A site made of a helix beside a short strand poses a mixed chemical problem: a binder must cover aromatic and aliphatic surface while accommodating charged side chains and backbone groups that would otherwise bond to water. Here that site belongs to a CobW/HypB/UreG nucleotide-binding domain-containing protein from Eubacteriales.

Target sequence: MTVYAITFYLSEDSHSCGCDSHDHNHDHEHHHHHRDDYDIIATIKSLGAWANFMPDSYLLKTDVSANEISEKIKAFLQPNDLLFVTKVDKDDVASLTPGVVDWIKA

Starting minibinder, 85 residues: NRRREEEREGEREAQIFIKIVRGGYGDSPLTRELAERIRNAPGLTKADFREMLKHLLNDPPRRIEEYIRRTFEFVEEFIRRKQAQ

In silico complex, binder last:
Amino acid sequence: MTVYAITFYLSEDSHSCGCDSHDHNHDHEHHHHHRDDYDIIATIKSLGAWANFMPDSYLLKTDVSANEISEKIKAFLQPNDLLFVTKVDKDDVASLTPGVVDWIKA
Amino acid sequence: NRRREEEREGEREAQIFIKIVRGGYGDSPLTRELAERIRNAPGLTKADFREMLKHLLNDPPRRIEEYIRRTFEFVEEFIRRKQAQ
Repeated sequence: MTVYAITFYLSEDSHSCGCDSHDHNHDHEHHHHHRDDYDIIATIKSLGAWANFMPDSYLLKTDVSANEISEKIKAFLQPNDLLFVTKVDKDDVASLTPGVVDWIKA
Repeated sequence: NRRREEEREGEREAQIFIKIVRGGYGDSPLTRELAERIRNAPGLTKADFREMLKHLLNDPPRRIEEYIRRTFEFVEEFIRRKQAQ
């Protein structure tokens, strides 16, 4: 089992690239278009033992590689989204959040 | 057919949710009891599991037993709402 830290950033949805018109008739909803992160979070949580330790950031204990984790999450990302996956060194890690280091070492 | 496909989707989502619960809370008698409750509650949809996932937490250093109890409570609430139609 390897411990990974996974963090992602989802860019805002855009209805059209290269269009700068202020078309008042293009949107039936008068709300912000937030990115749905369900499939990303469900993917991470399904790969092994998980903890939500920071906003948009997860610890994951799993037998798969960082590249395989990245490829599985990539299916739900848009081109401007960001993703970072790194192995955590259990002997050289720090957190101000109580219990995070203990969780990593357990 | 649409109803049948929704039932199949709900069953697939239930198995995913059970796997996620075990990943967060481990394998214990309480976690197994929760999994059985989810399996034996047909009618839960993908939308139900999407909302339930928002409540499924494991942020250190919180105690796992407390999170399992809370998860059991909101799963039971969702089941009751579906049965009350």

All structures, gains, losses and ties below are estimated by computation, not measured. Each step mutates the reference, the best design so far. Residues belong to the binder unless marked as the target's.

## Step 1

Q: Loop residue Asn58 hydrogen-bonds to target Trp50 and Asn52 and touches target Ala51. What does N58D do?

A: It is computed to be strongly unfavorable. No reliable pose emerges, perhaps because aspartate cannot donate the amide's hydrogen bond to the target backbone.

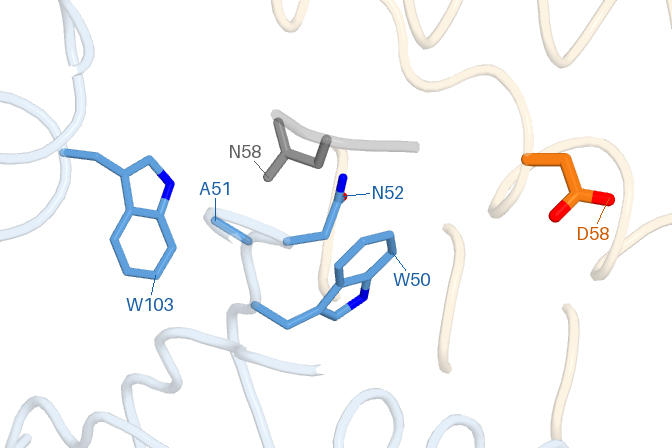
N58D overlaid on the earlier pose, with the old side chain gray, the new one orange, and target Trp50, Ala51 and Asn52 blue. These views use one predicted model apiece and draw its polar contacts as dashes; the text follows the consensus of the predictions, so the two can differ.

## Step 2

Q: Leu53 in helix 3 rests against target Tyr38 and Ala42, and loop residue Asp59 against target Asn52. How does L53H+D59G fare?

A: The pair is computed to be neutral and is not kept. His53 adds contact with target Ile41 and a hydrogen bond to target Lys45, while Gly59 only grazes target Asn52. A gain and a loss may cancel.

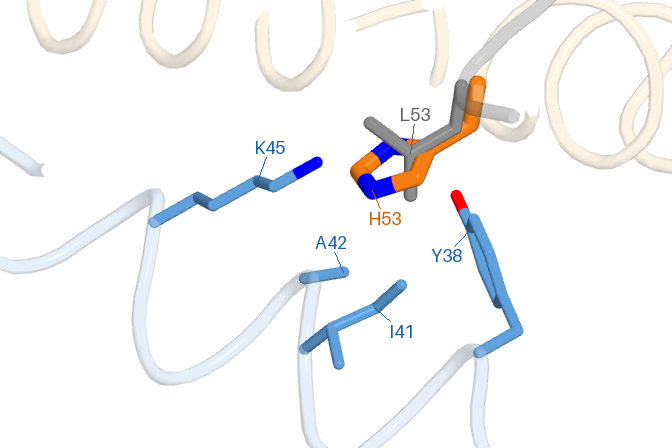
L53H with target Tyr38, Ile41, Ala42 and Lys45.

## Step 3

Q: What about L53H alone, replacing the same leucine beside target Tyr38 and Ala42?

A: This is expected to help, and it becomes the reference. His53 touches target Tyr38 and Ile41 and hydrogen-bonds to target Lys45, while Lys46 gains a salt bridge to target Asp39. Although Lys19 and Leu56 lose contacts, a polar ring seems to suit this partly charged patch.

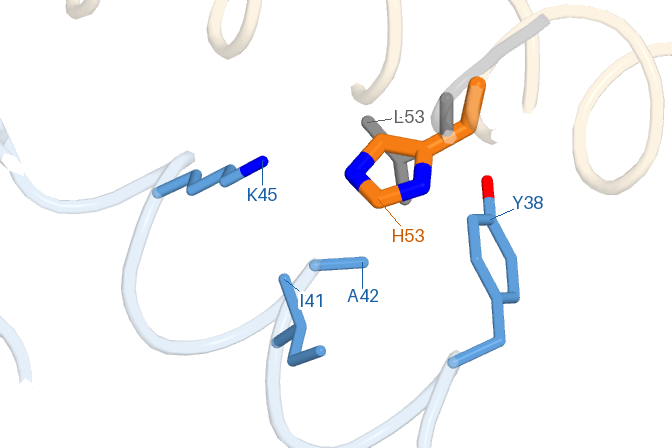
L53H beside target Tyr38, Ile41, Ala42 and Lys45.

## Step 4

Q: Gly23 in helix 1 shares a backbone hydrogen bond with target Trp50, and Lys46 in helix 3 meets target Tyr38 and Asp39. What follows from G23I+K46M?

A: The pair is expected to hurt. Ile23 touches target Ser46 and Gly48 but loses the backbone bond, and Met46 forfeits the salt bridge. Either loss could outweigh the contacts gained elsewhere.

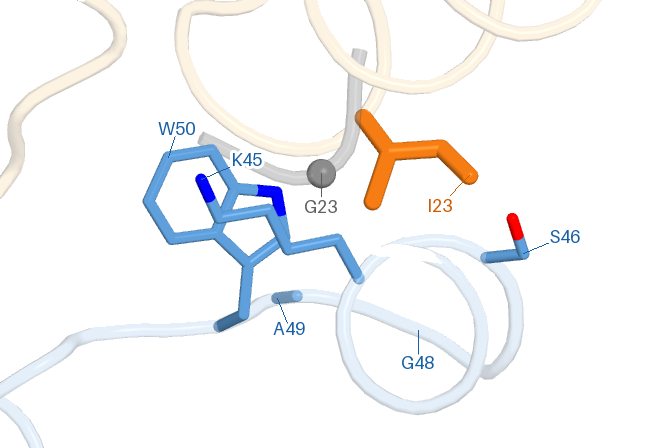
G23I with target Ser46, Gly48 and Trp50.

## Step 5

Q: In helix 3, Phe49 brushes target Tyr38 and His53 bonds to target Lys45. What does F49R+H53E do?

A: It is computed to be highly unfavorable, leaving no dependable pose. Two new charges may be costly to bury near the target's tyrosine.

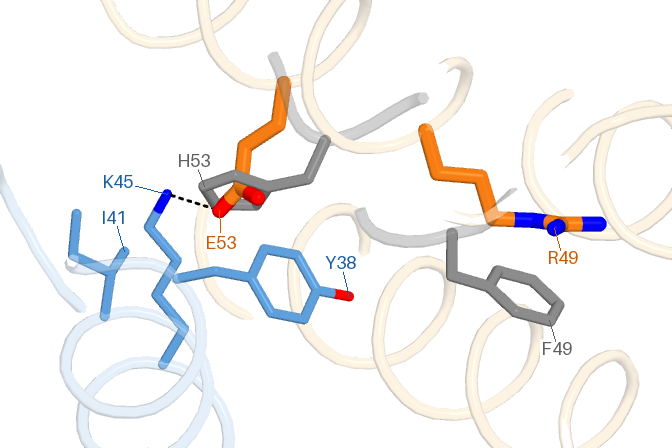
F49R+H53E with target Tyr38, Ile41 and Lys45.

## Step 6

Q: Ile20 in helix 1 nestles among target Ala42, Lys45 and Trp50, its backbone bonding to that tryptophan. How does I20L fare?

A: It is expected to hurt badly. The binder cannot be placed with confidence. Since leucine matches isoleucine in size, shape probably matters here.

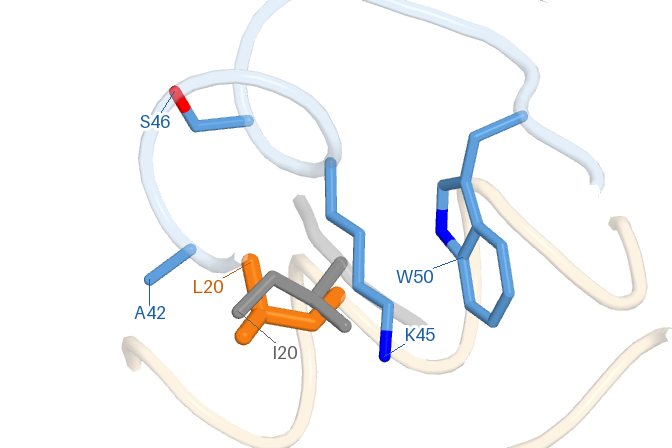
I20L with target Ala42, Lys45 and Trp50.

## Step 7

Q: Asn58 now only skims target Lys45 and Asn52. What does N58F bring?

A: The mutation is computed to be strongly unfavorable. Phe58 lies against target Trp50 and Ala51, contacts that do not explain the decline.

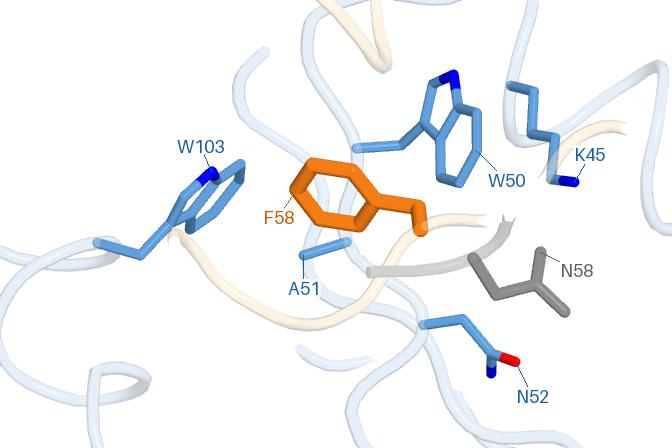
N58F with target Lys45, Trp50, Ala51 and Asn52.

## Step 8

Q: Ile20 contacts target Trp50, and His53 bonds to target Lys45. What happens with I20M+H53L?

A: Together they are expected to hurt. Met20 keeps the backbone bond but stops packing against the tryptophan, and Leu53 cannot hydrogen-bond to the lysine. Both losses may contribute, although Leu56 regains contacts.

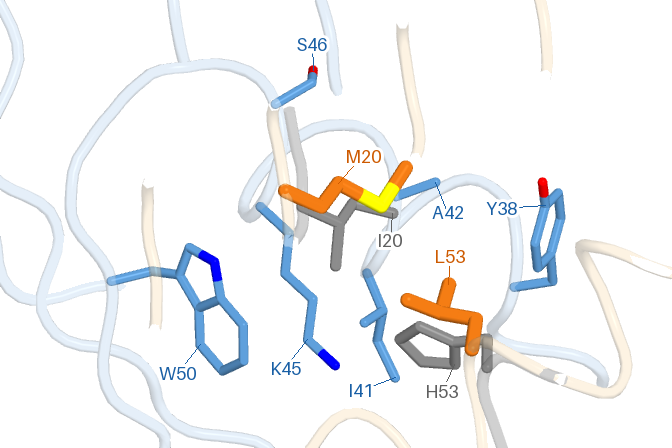
I20M+H53L with target Tyr38, Ala42, Lys45 and Trp50.

## Step 9

Q: Arg50 in helix 3 forms a salt bridge with target Asp36 and leans on target Tyr38. What does R50M change?

A: It is expected to make little difference, and the reference stands. Met50 keeps only the tyrosine contact, suggesting that the salt bridge is dispensable.

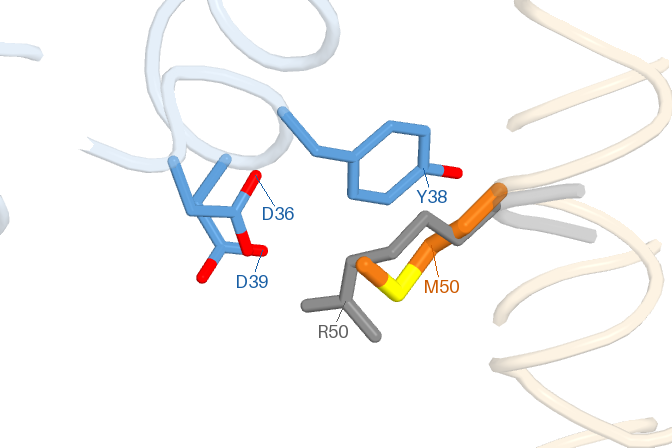
R50M with target Asp36, Tyr38 and Asp39.

## Step 10

Q: His53 meets target Tyr38, Ile41 and Lys45, while loop residue Pro61 grazes target Trp103. How does H53R+P61I fare?

A: It is computed to be very unfavorable, with no credible pose. Arginine may repel the target's lysine, or losing proline may loosen the loop.

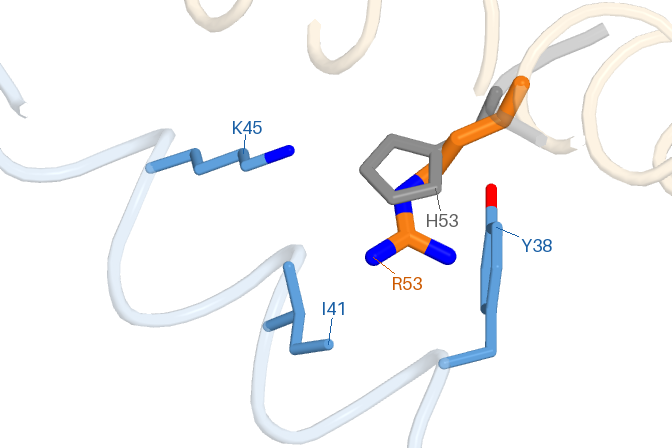
H53R with target Tyr38, Ile41 and Lys45.

## Step 11

Q: Arg50 pairs with target Asp36, and His53 with target Lys45. What comes of R50V+H53Q?

A: The combination is expected to hurt. Both new residues touch target Tyr38, but both polar links disappear. Given step 9, losing histidine is the likelier cause.

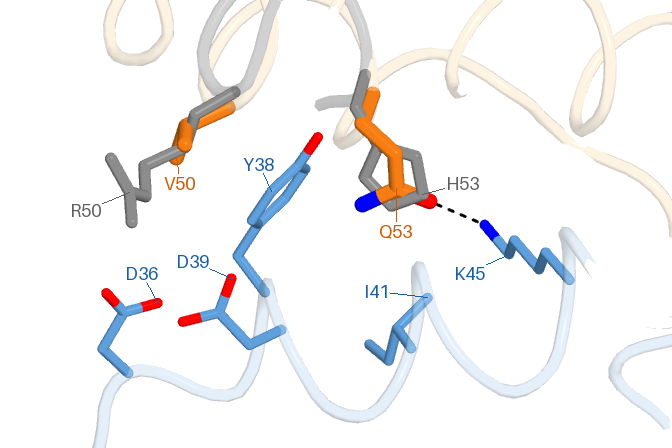
R50V+H53Q with target Asp36, Tyr38 and Lys45.

## Step 12

Q: Ile20 sits against target Ala42, Lys45 and Trp50. What does I20Y do?

A: Tyrosine is computed to be strongly unfavorable. No trustworthy pose results, plausibly because the ring is too bulky for this niche.

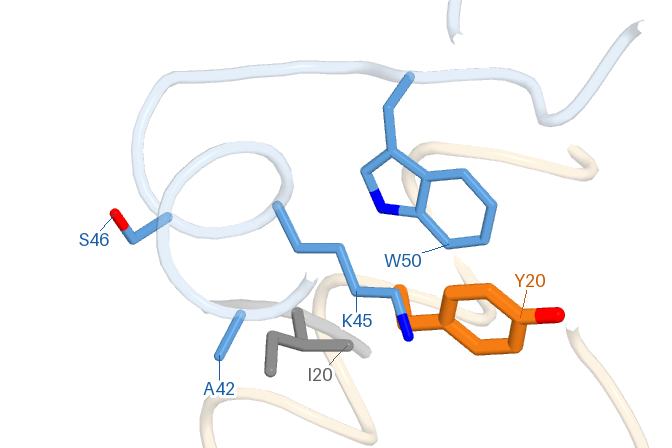
I20Y with target Ala42, Lys45 and Trp50.

## Step 13

Q: Arg50 contacts target Asp36 and Tyr38, while Asn58 lightly touches target Lys45 and Asn52. How does R50V+N58D fare?

A: The pair is computed to be favorable and joins His53 in the reference. Val50 rests on target Tyr38, and Asp58 on target Trp50. Neither earns sole credit. Aspartate may be tolerated now because Asn58 has already lost the hydrogen bonds at stake in step 1.

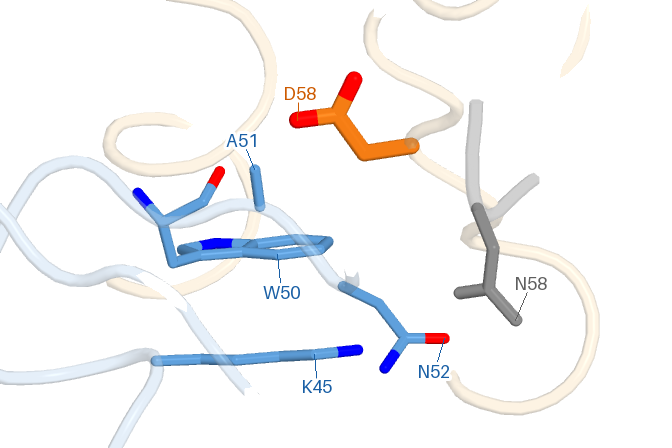
N58D with target Lys45, Trp50 and Asn52.

## Step 14

Q: Val50 touches target Tyr38, and Asp59 has no lasting target contact. What does V50R+D59N do?

A: It is expected to hurt considerably. Arg50 restores the salt bridge to target Asp36 and Asn59 brushes target Asn52, so the contacts leave the result unexplained.

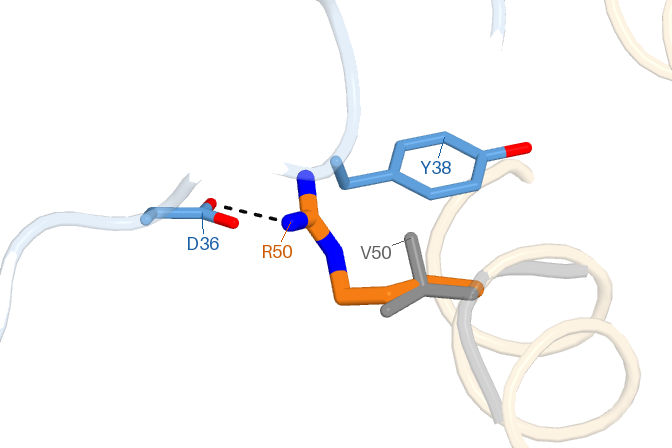
V50R with target Asp36 and Tyr38.

## Step 15

Q: Neither Leu57 in the loop nor Ile68 in helix 4 steadily contacts the target. What follows from L57P+I68L?

A: This is expected to help, and both mutations enter the reference. Pro57 grazes target Trp50, Leu68 stays out of contact, and Tyr25 now settles against that tryptophan. The effect may be indirect, through loop stiffening or internal packing.

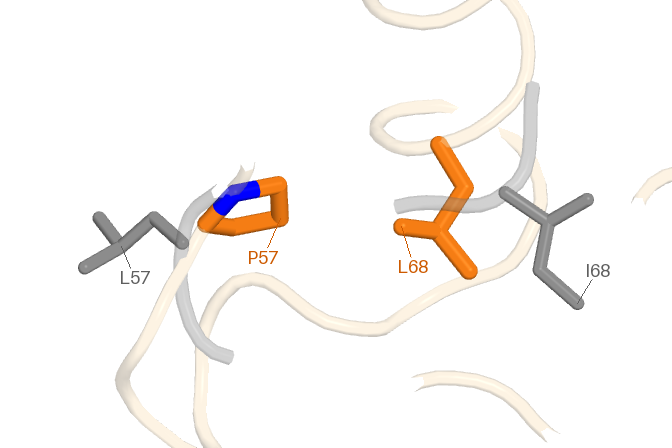
L57P+I68L, with no target residue near enough to draw.

## Step 16

Q: Val21 in helix 1 lacks a steady target partner, while Val50 meets target Tyr38. How does V21L+V50R fare?

A: It is computed to be unfavorable. Leu21 gains no partner and Arg50 pairs with target Asp36. Despite other gains, Tyr25 leaves target Trp50, which may explain the cost.

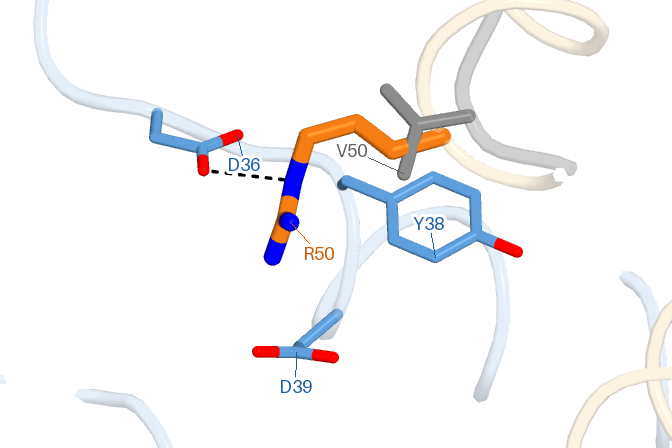
V50R with target Asp36, Tyr38 and Asp39.

## Step 17

Q: Ile20 contacts target Ala42, Lys45 and Trp50, and Lys46 pairs with target Asp39. What does I20T+K46L do?

A: The pair is expected to hurt severely, and the pose becomes uncertain. Threonine offers less nonpolar surface and leucine cannot form the salt bridge, so either could be responsible.

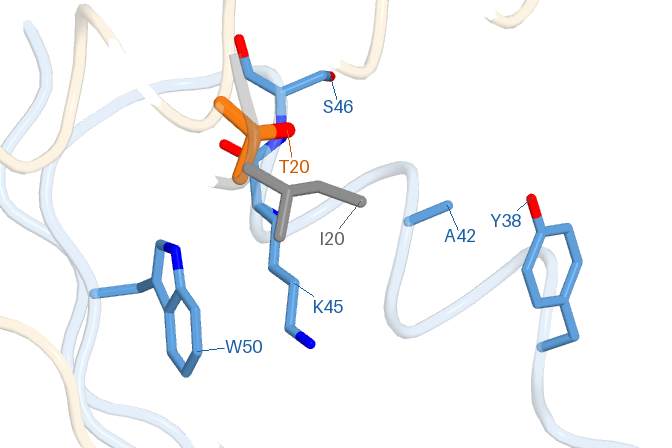
I20T with target Ala42, Lys45 and Trp50.

## Step 18

Q: With Pro57 and Leu68 present, Val50 touches target Tyr38 and Asp59 skims target Asn52. What does V50R+D59N do here?

A: Again it is computed to be strongly unfavorable. Arg50 bridges to target Asp36, and Asn59 hydrogen-bonds to the backbones of target Trp50 and Asn52. These added bonds do not account for the outcome.

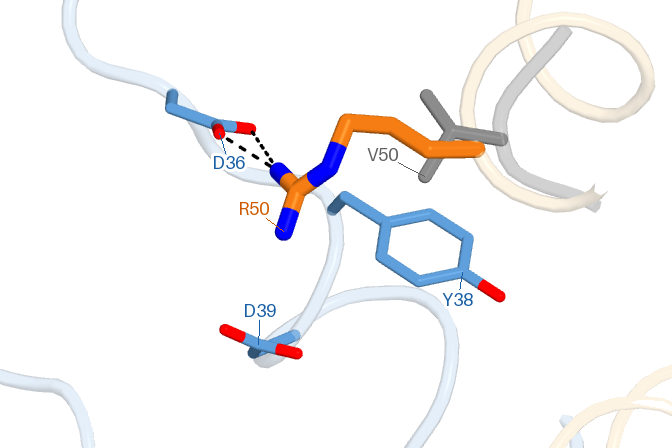
V50R beside target Asp36, Tyr38 and Asp39.

## What the target wants

The best design comes from step 15 and carries R50V+L53H+L57P+N58D+I68L. It is computed to be far more favorable than the start, with a confidently modelled interface.

Final sequence: NRRREEEREGEREAQIFIKIVRGGYGDSPLTRELAERIRNAPGLTKADFVEMHKHLPDDPPRRIEEYLRRTFEFVEEFIRRKQAQ

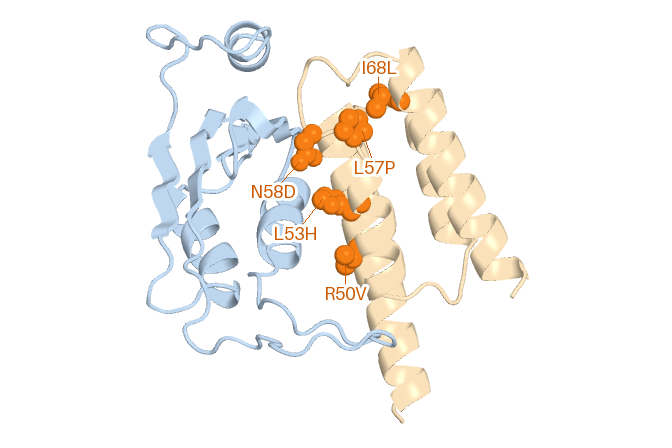
The final complex, with the target pale blue, the binder pale orange and mutated side chains as orange spheres.

In helix 1, the predictions favor isoleucine at position 20, fitted against target Ala42, Lys45 and Trp50, with the backbones of Ile20 and Gly23 bonding to that tryptophan and Tyr25 resting on it. In helix 3, they favor surrounding target Tyr38 with a positive Lys46 that reaches target Asp39, a compact nonpolar Val50, and a His53 ring that bonds to target Lys45.

Loop preferences seem to depend on context. In the final model, Asp58 forms a salt bridge with target Lys45 and a hydrogen bond with target Tyr58, while Arg63 bonds to the backbone of target Trp50.

The predictions argue against replacing Ile20 or putting phenylalanine at position 58. On evidence from paired mutations, they also favor keeping Gly23, Lys46 and Asp59, avoiding glutamate or arginine at position 53, and not restoring Arg50 merely to gain a salt bridge.